Biochemist: This site on the hemin receptor mixes greasy and charged side chains. How can a minibinder bury the former without stranding the latter away from water?

The target is: MTEHSMTPEETRCVQTTLAILQKKADRATAVFYERLFTRNPELRQLFLGDIREQGQKLMAMLRMIAKTADSLHAIAPAIENLGIQHVRFHVKPTDYTAFGEALLEMLALELGPDFTPEARNAWNQLYGEIANLMKEAGKDVVR

The starting binder is: SLSPETAAEAAIDLFFVEYKAPLIKDYDIIKELYEERKEYIEAYEKRLEEGNYEDEFDKKDDKIFLDMHKEAKEFFEKKLESQ

The predicted pose of the binder on its target:
Amino acid sequence: MTEHSMTPEETRCVQTTLAILQKKADRATAVFYERLFTRNPELRQLFLGDIREQGQKLMAMLRMIAKTADSLHAIAPAIENLGIQHVRFHVKPTDYTAFGEALLEMLALELGPDFTPEARNAWNQLYGEIANLMKEAGKDVVR
Amino acid sequence: SLSPETAAEAAIDLFFVEYKAPLIKDYDIIKELYEERKEYIEAYEKRLEEGNYEDEFDKKDDKIFLDMHKEAKEFFEKKLESQ
């Protein structure tokens, strides 16, 4: 199986669970950042502003990513270029891991029974492919 | 106007830039980020003016992304002024 493809079922799982998650955006955002900061305490120093405003930003980003799920391999070169640029911002491979772990933990908590094994796999595939493309593209960038 | 690929790239970039922006100190990087924000702002403003949205969330999301780019631009502008 190529890791660059999302099946129609995987795409549907992401979109269906995101629709459920959006009904809980404020709580989902609070859980996401709580998990992120627990694992990465140094990130609490960053000014994130109003948590409701951050929830709108997080949901907007997740919606955009979900819309690209069925064309992930078509946008891979753009994602790889982004990964190269992120090295210049001092984004580290551990930052991608931290975001992904916080995302999956939040989904599990907020979706409960709706976060089926199929949904977990679909979200893991989607975020994992994006993060991996960025990490691999940035791996050989010389400082 | 933004293609789907460019919109996805911009959204992902913006999330990480906002998250890391306080830590960025290199003047040339800050200047490039500032100039990129101006380009994204212009593109989002044009897309919103055109009004060709099928889904109300798509328009709402573009407004959110526009505001995020404006906030980032102002943040980087102040960093450039402070040297």

Structural biologist: All structures and outcomes here are model predictions, plausible but untested. Edits are always to the binder, and each design is compared with the running best, initially the starting sequence.

Biochemist: What about p.Phe15Tyr/p.Val17Thr/p.Leu33Ala/p.Met68Ile?

Structural biologist: Binder Phe15 sits against target Leu58, Met61 and Phe99, Val17 and Leu33 against target Phe89, and Met68 against target Lys57. Predicted binding is greatly reduced. No reliable binding arrangement emerges, so the cause stays open.

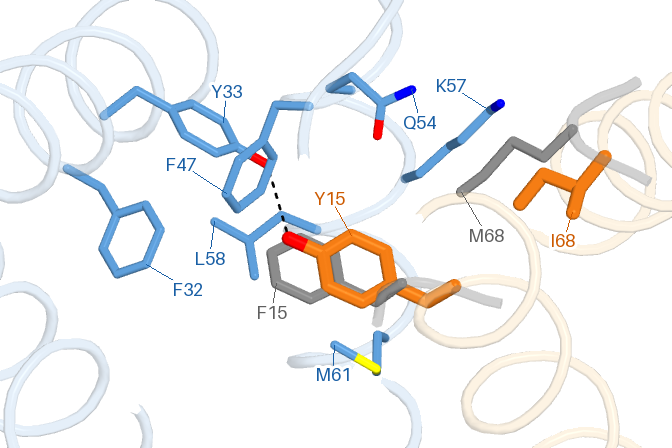
Edits p.Phe15Tyr/p.Met68Ile near target Phe32, Lys57, Leu58 and Met61, with old side chains gray, new ones orange and target residues blue. Here and below, any dashes link polar atoms that lie close in one sampled model; only those that persist from model to model count as bonds in the text.

Biochemist: And p.Phe15Ala/p.Lys20Glu?

Structural biologist: Besides the Phe15 contacts, this involves binder Lys20, which touches target Val91 and pairs with Asp95. The design is predicted to bind much more weakly. The binder shifts, Ala15 only grazes the target, and Glu20 meets target His86 and Val91. Lost packing and the lost salt bridge may both matter.

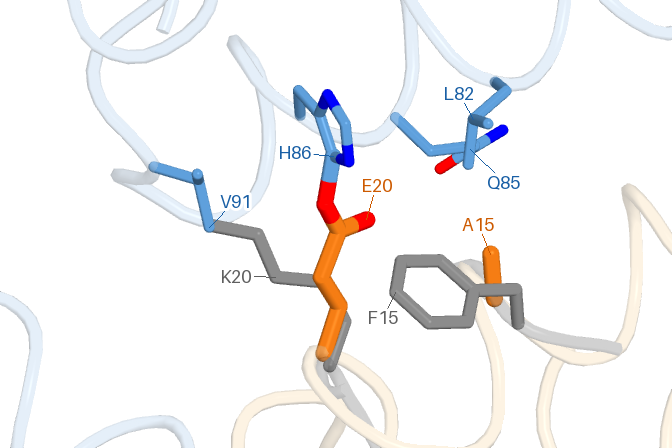
Edits p.Phe15Ala/p.Lys20Glu near target Leu82, His86 and Val91, with the old binder overlaid on the new pose.

Biochemist: What happens with p.Ala8Phe/p.Phe15Glu?

Structural biologist: Binder Ala8 skims target Met64, Thr68 and Ile75, while Phe15 occupies its greasy pocket. This is a predicted loss. Phe8 reaches target Ile65, Ile79 and Leu82, among others, and Glu15 hydrogen-bonds to target Tyr33. Burying a carboxylate probably costs more than the added packing returns.

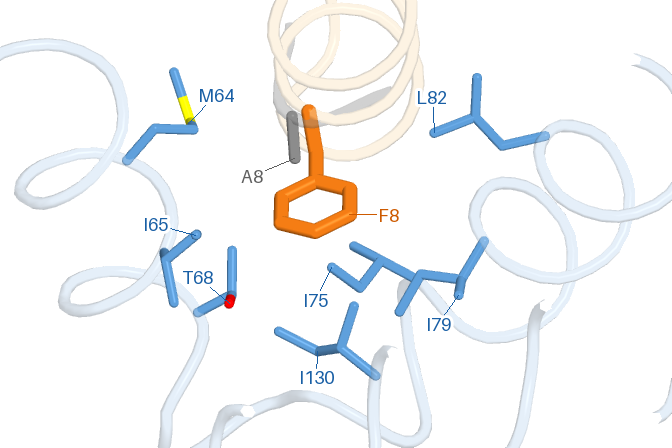
Edit p.Ala8Phe amid target Ile65, Thr68, Ile75, Ile79 and Leu82.

Biochemist: How does p.Tyr19Ile/p.Phe57Gln fare?

Structural biologist: Binder Tyr19 contacts target Leu36, Leu43, Leu46 and Phe99; Phe57, in the third helix, leans on target Arg63. The pair is predicted to bind better and becomes the running best. Ile19 keeps Leu43 and Phe99, and Gln57 keeps Arg63. Contacts alone don't explain the gain, though isoleucine may fit this nonpolar patch more comfortably.

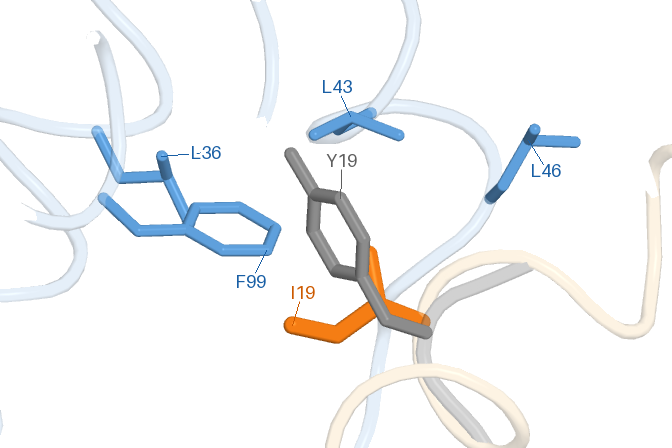
Edit p.Tyr19Ile beside target Leu36, Leu43, Leu46 and Phe99.

Biochemist: And p.Glu32Lys/p.Asp61Met?

Structural biologist: Binder Glu32 and Asp61 form salt bridges with target Arg88 and Arg63, respectively. A large predicted loss follows. Lys32 finds no stable partner and Met61 merely rests on Arg63, suggesting that these arginines favor acidic neighbours.

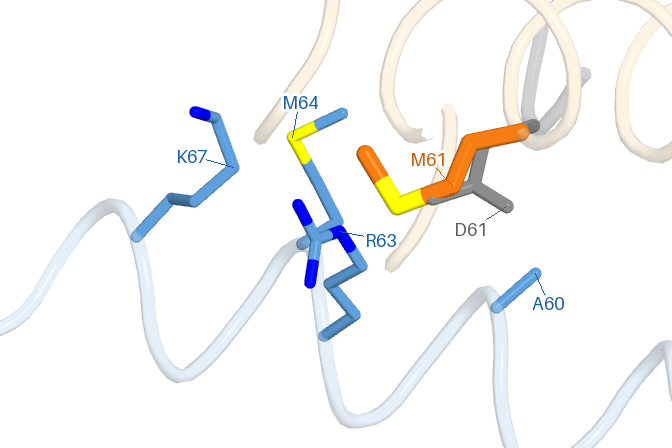
Edit p.Asp61Met near target Ala60, Arg63 and Lys67.

Biochemist: What of p.Val17Leu/p.Lys20Phe?

Structural biologist: Binder Val17 touches target Phe89; Lys20 bonds to target Asp95 and the His90 backbone. Predicted binding is improved, and both edits carry forward. Leu17 stays on Phe89, while Phe20 lies against target Leu43, Leu46, Val91, Asp95 and Phe99. Covering that largely hydrophobic surface plausibly outweighs the lost polar bonds.

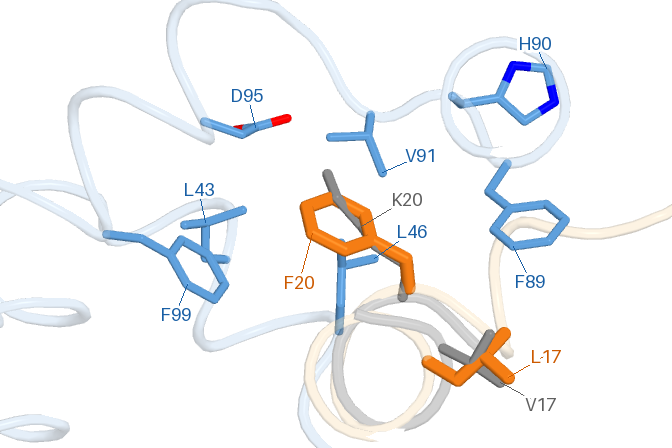
Edits p.Val17Leu/p.Lys20Phe with target Leu43, Leu46, Phe89, Val91, Asp95 and Phe99.

Biochemist: How about p.Pro4Lys/p.Ala8Phe/p.Ile29Asp/p.Leu33Ile?

Structural biologist: Binder Pro4 has no lasting contact and Ala8 very little; in the second helix, Ile29 touches target Arg88 and Leu33 target Phe89. Together the edits are predicted to be beneficial, giving a new running best. Lys4 remains free, Phe8 nestles among target Ile65, Ile75, Ile79 and Leu82, Asp29 pairs with target Arg143, and Ile33 spans Arg88 and Phe89. Either the packing or the salt bridge could be responsible.

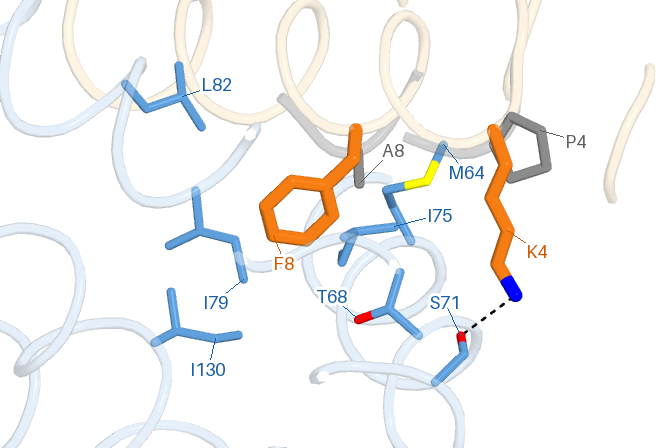
Edits p.Pro4Lys/p.Ala8Phe near target Thr68, Ile75, Ile79 and Leu82.

Biochemist: And p.Leu23Arg/p.Ile24Asp?

Structural biologist: Binder Leu23 touches target Leu46 and His90, and Ile24, in the adjoining loop, covers target Phe89. The design is predicted to bind far worse. Arg23 pairs with target Asp95 but approaches the positive Lys92; Asp24 leaves Phe89 to hydrogen-bond with His90. The new bonds apparently cannot repay repulsion and lost nonpolar contact.

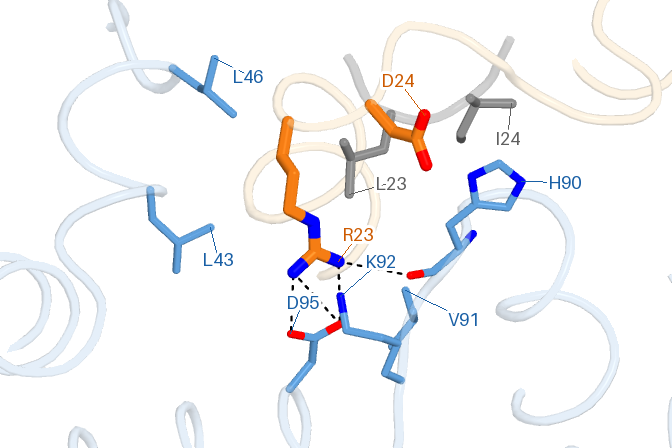
Edits p.Leu23Arg/p.Ile24Asp near target Leu46, His90, Lys92 and Asp95, with the old binder overlaid on the new pose.

Biochemist: What does p.Lys25Val/p.Lys59Arg do?

Structural biologist: Neither binder lysine consistently touches the target. Predicted binding is essentially unchanged, presumably because neither replacement does either. The running best stands.

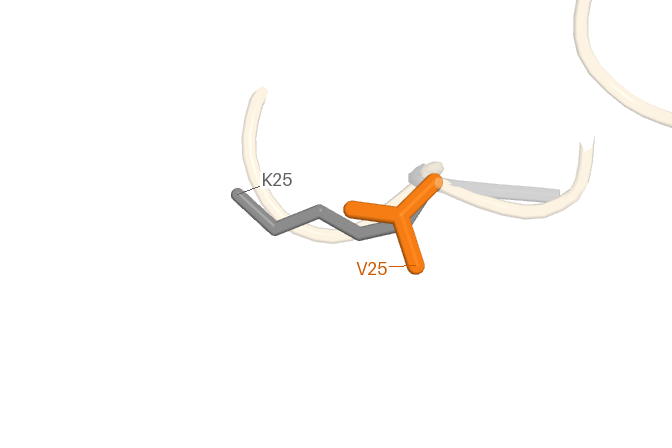
Edit p.Lys25Val, with no target residue close enough to draw.

Biochemist: And p.Glu5Ala/p.Ile24Pro?

Structural biologist: Binder Glu5 lies along target Ile75 and Ala78, and Ile24 on target Phe89. These edits are predicted to be deleterious. Ala5 hardly reaches its neighbours and Pro24 only brushes target Leu46, so thinner packing is a likely cause.

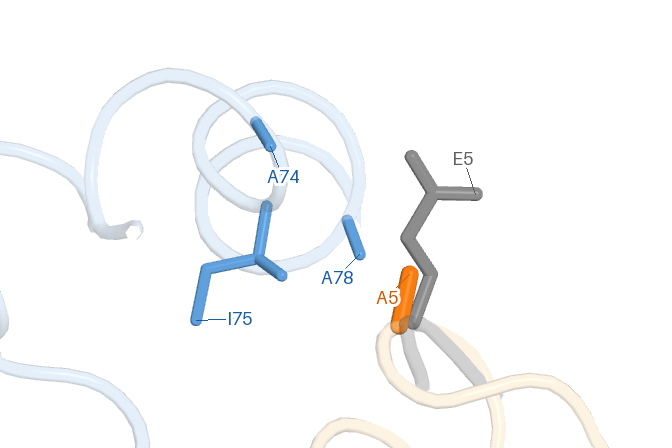
Edit p.Glu5Ala beside target Ala74, Ile75 and Ala78.

Biochemist: What about p.Leu23Ile/p.Phe75Leu?

Structural biologist: Binder Leu23, besides packing, makes a backbone hydrogen bond to target His90; Phe75 grazes target Leu48. Predicted binding is reduced. Ile23 keeps the packing but loses the bond, and Leu75 has no stable contact. Branching near the backbone may disturb position 23, though Phe75 could also support the binder's fold.

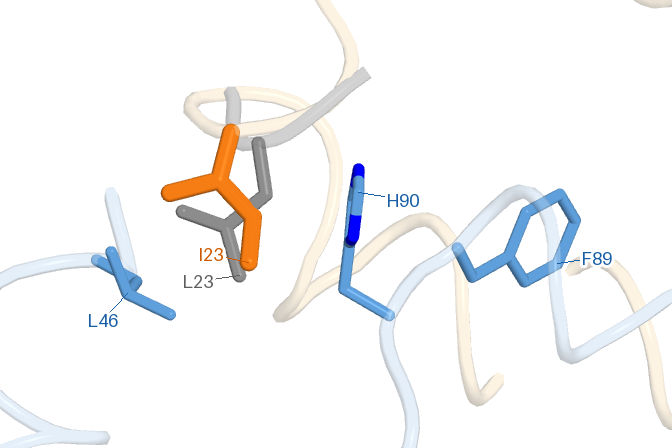
Edit p.Leu23Ile near target Leu46, Phe89 and His90.

Biochemist: And p.Lys4Gln/p.Phe8Val?

Structural biologist: Binder Lys4 is free, while Phe8 sits among the target isoleucines. The pair is predicted to be about neutral and isn't kept. Gln4 touches target Thr68, and Val8 Met64 and Thr68, while binder Ile12 regains target Met134. Such repacking may compensate, so the ring at position 8 looks dispensable.

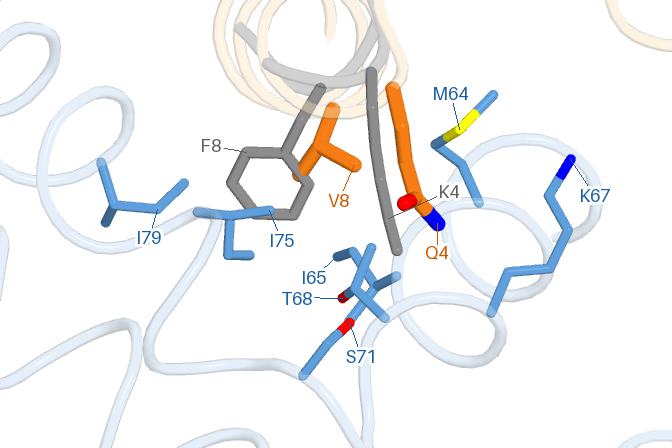
Edits p.Lys4Gln/p.Phe8Val near target Met64, Ile65, Thr68 and Ile75.

Biochemist: How does p.Asp13Trp/p.Glu71Asp turn out?

Structural biologist: Binder Asp13 hydrogen-bonds to target His86, and Glu71 pairs with target Lys57. This design is predicted to bind more weakly. Trp13 contacts target Leu82 and Phe89 without that bond, and the shorter Asp71 scarcely reaches Lys57. Either missing polar link could account for it.

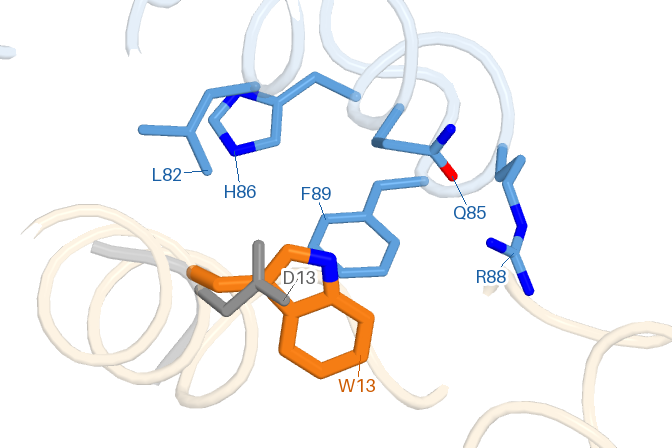
Edit p.Asp13Trp among target Leu82, His86 and Phe89.

Biochemist: And p.Phe15Ile/p.Leu23His/p.Ile24Glu/p.Glu36Trp?

Structural biologist: Binder Phe15 now touches target Phe32, Met61 and Phe99. Leu23 holds target Leu46 and His90, Ile24 target Phe89, and Glu36 pairs with target Arg88. Predicted binding is sharply reduced. Ile15 loses Phe32, His23 loses His90, Glu24 disengages, and Trp36 trades the salt bridge for contact with target Gln85. The damage is probably shared.

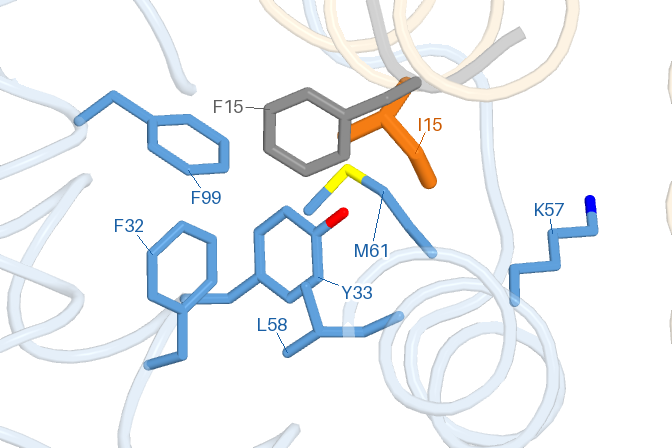
Edit p.Phe15Ile amid target Phe32, Lys57, Met61 and Phe99.

Biochemist: What about p.Glu5Gln/p.Asp29Asn?

Structural biologist: Binder Glu5 rests on target Ile75 and Ala78, and Asp29 bridges to target Arg143. The amides bring a large predicted loss. Gln5 retains only Ala78, and Asn29 loses the bridge and just skims target Arg88. With shapes so similar, charge is the likely issue, perhaps chiefly at position 29.

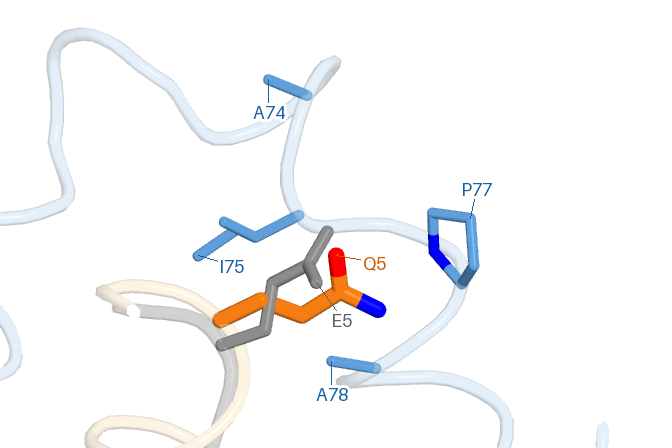
Edit p.Glu5Gln near target Ile75, Pro77 and Ala78.

Biochemist: And p.Phe20Lys/p.Asp29Ile/p.Ile33Leu/p.Glu71Asp?

Structural biologist: Binder Phe20 covers the patch around target Leu43, Ile33 touches target Arg88 and Phe89, and Asp29 and Glu71 pair with target Arg143 and Lys57. The combination is predicted to bind much worse. Lys20 recovers Asp95 but abandons the target leucines, Leu33 keeps only Phe89, and both acidic bridges vanish. Those losses presumably add up.

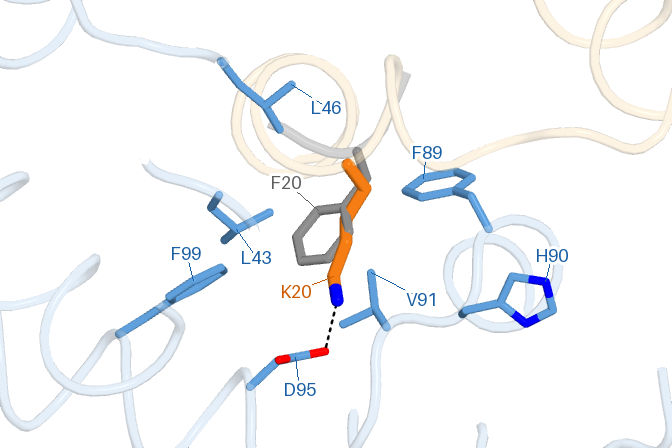
Edit p.Phe20Lys near target Leu43, Leu46, Val91 and Asp95.

Biochemist: What of p.Phe8Val/p.Ile19Tyr/p.Phe20Lys/p.Glu71Asp?

Structural biologist: Binder Phe8 contacts the target isoleucines, Ile19 and Phe20 share target Leu43, Leu46 and Phe99, and Glu71 holds target Lys57. The predicted loss is large. Val8 covers less, Tyr19 reaches target Phe47, Lys20 pairs with target Asp95, and Asp71 falls short. Since Val8 is tolerated earlier, the other edits are likelier causes.

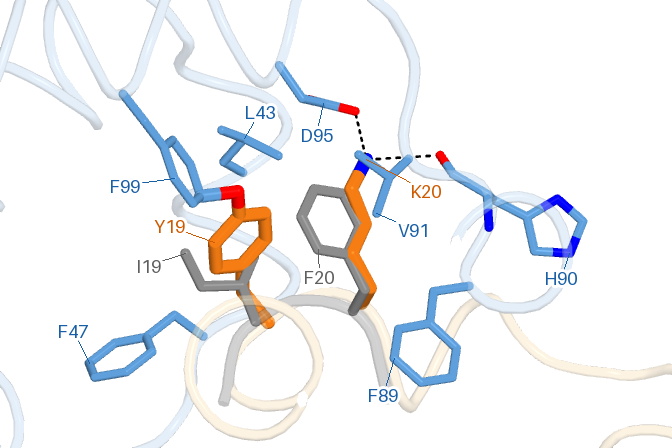
Edits p.Ile19Tyr/p.Phe20Lys near target Leu43, Phe47, Asp95 and Phe99.

Biochemist: Which design is best overall?

Structural biologist: The one carrying p.Pro4Lys/p.Ala8Phe/p.Val17Leu/p.Tyr19Ile/p.Lys20Phe/p.Ile29Asp/p.Leu33Ile/p.Phe57Gln. It is predicted to bind far more tightly than the start, with a confidently modelled interface.

Its sequence is: SLSKETAFEAAIDLFFLEIFAPLIKDYDDIKEIYEERKEYIEAYEKRLEEGNYEDEQDKKDDKIFLDMHKEAKEFFEKKLESQ

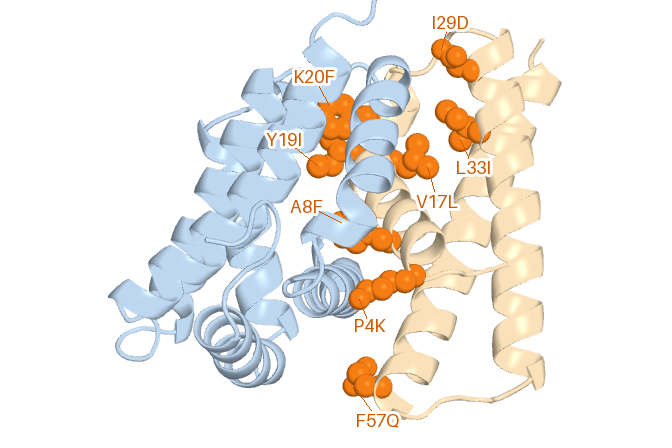
The final complex, with the target pale blue, the binder pale orange and side chains that differ from the start as orange spheres.

Biochemist: So what does this target want?

Structural biologist: The predictions favor a hydrophobic face on the binder's first helix: Ile12, Phe15, Phe16, Ile19 and Phe20, against target Met61, Leu43, Leu46 and Phe99. Binder Leu17, Ile24 and Ile33 cover target Phe89, Leu23 meets target His90, and position 8 accepts phenylalanine or, alongside Gln4, valine.

Around that face they favor binder acids: Asp29 for target Arg143, Glu32 and Glu36 for Arg88, Asp61 for Arg63, and the long Glu71 for Lys57, with Asp13 bonding to His86.

They argue against replacing binder Phe15, placing charges at positions 20, 23 or 24, and neutralizing or shortening those acids. Because the edits come in groups, each single-position preference remains an inference.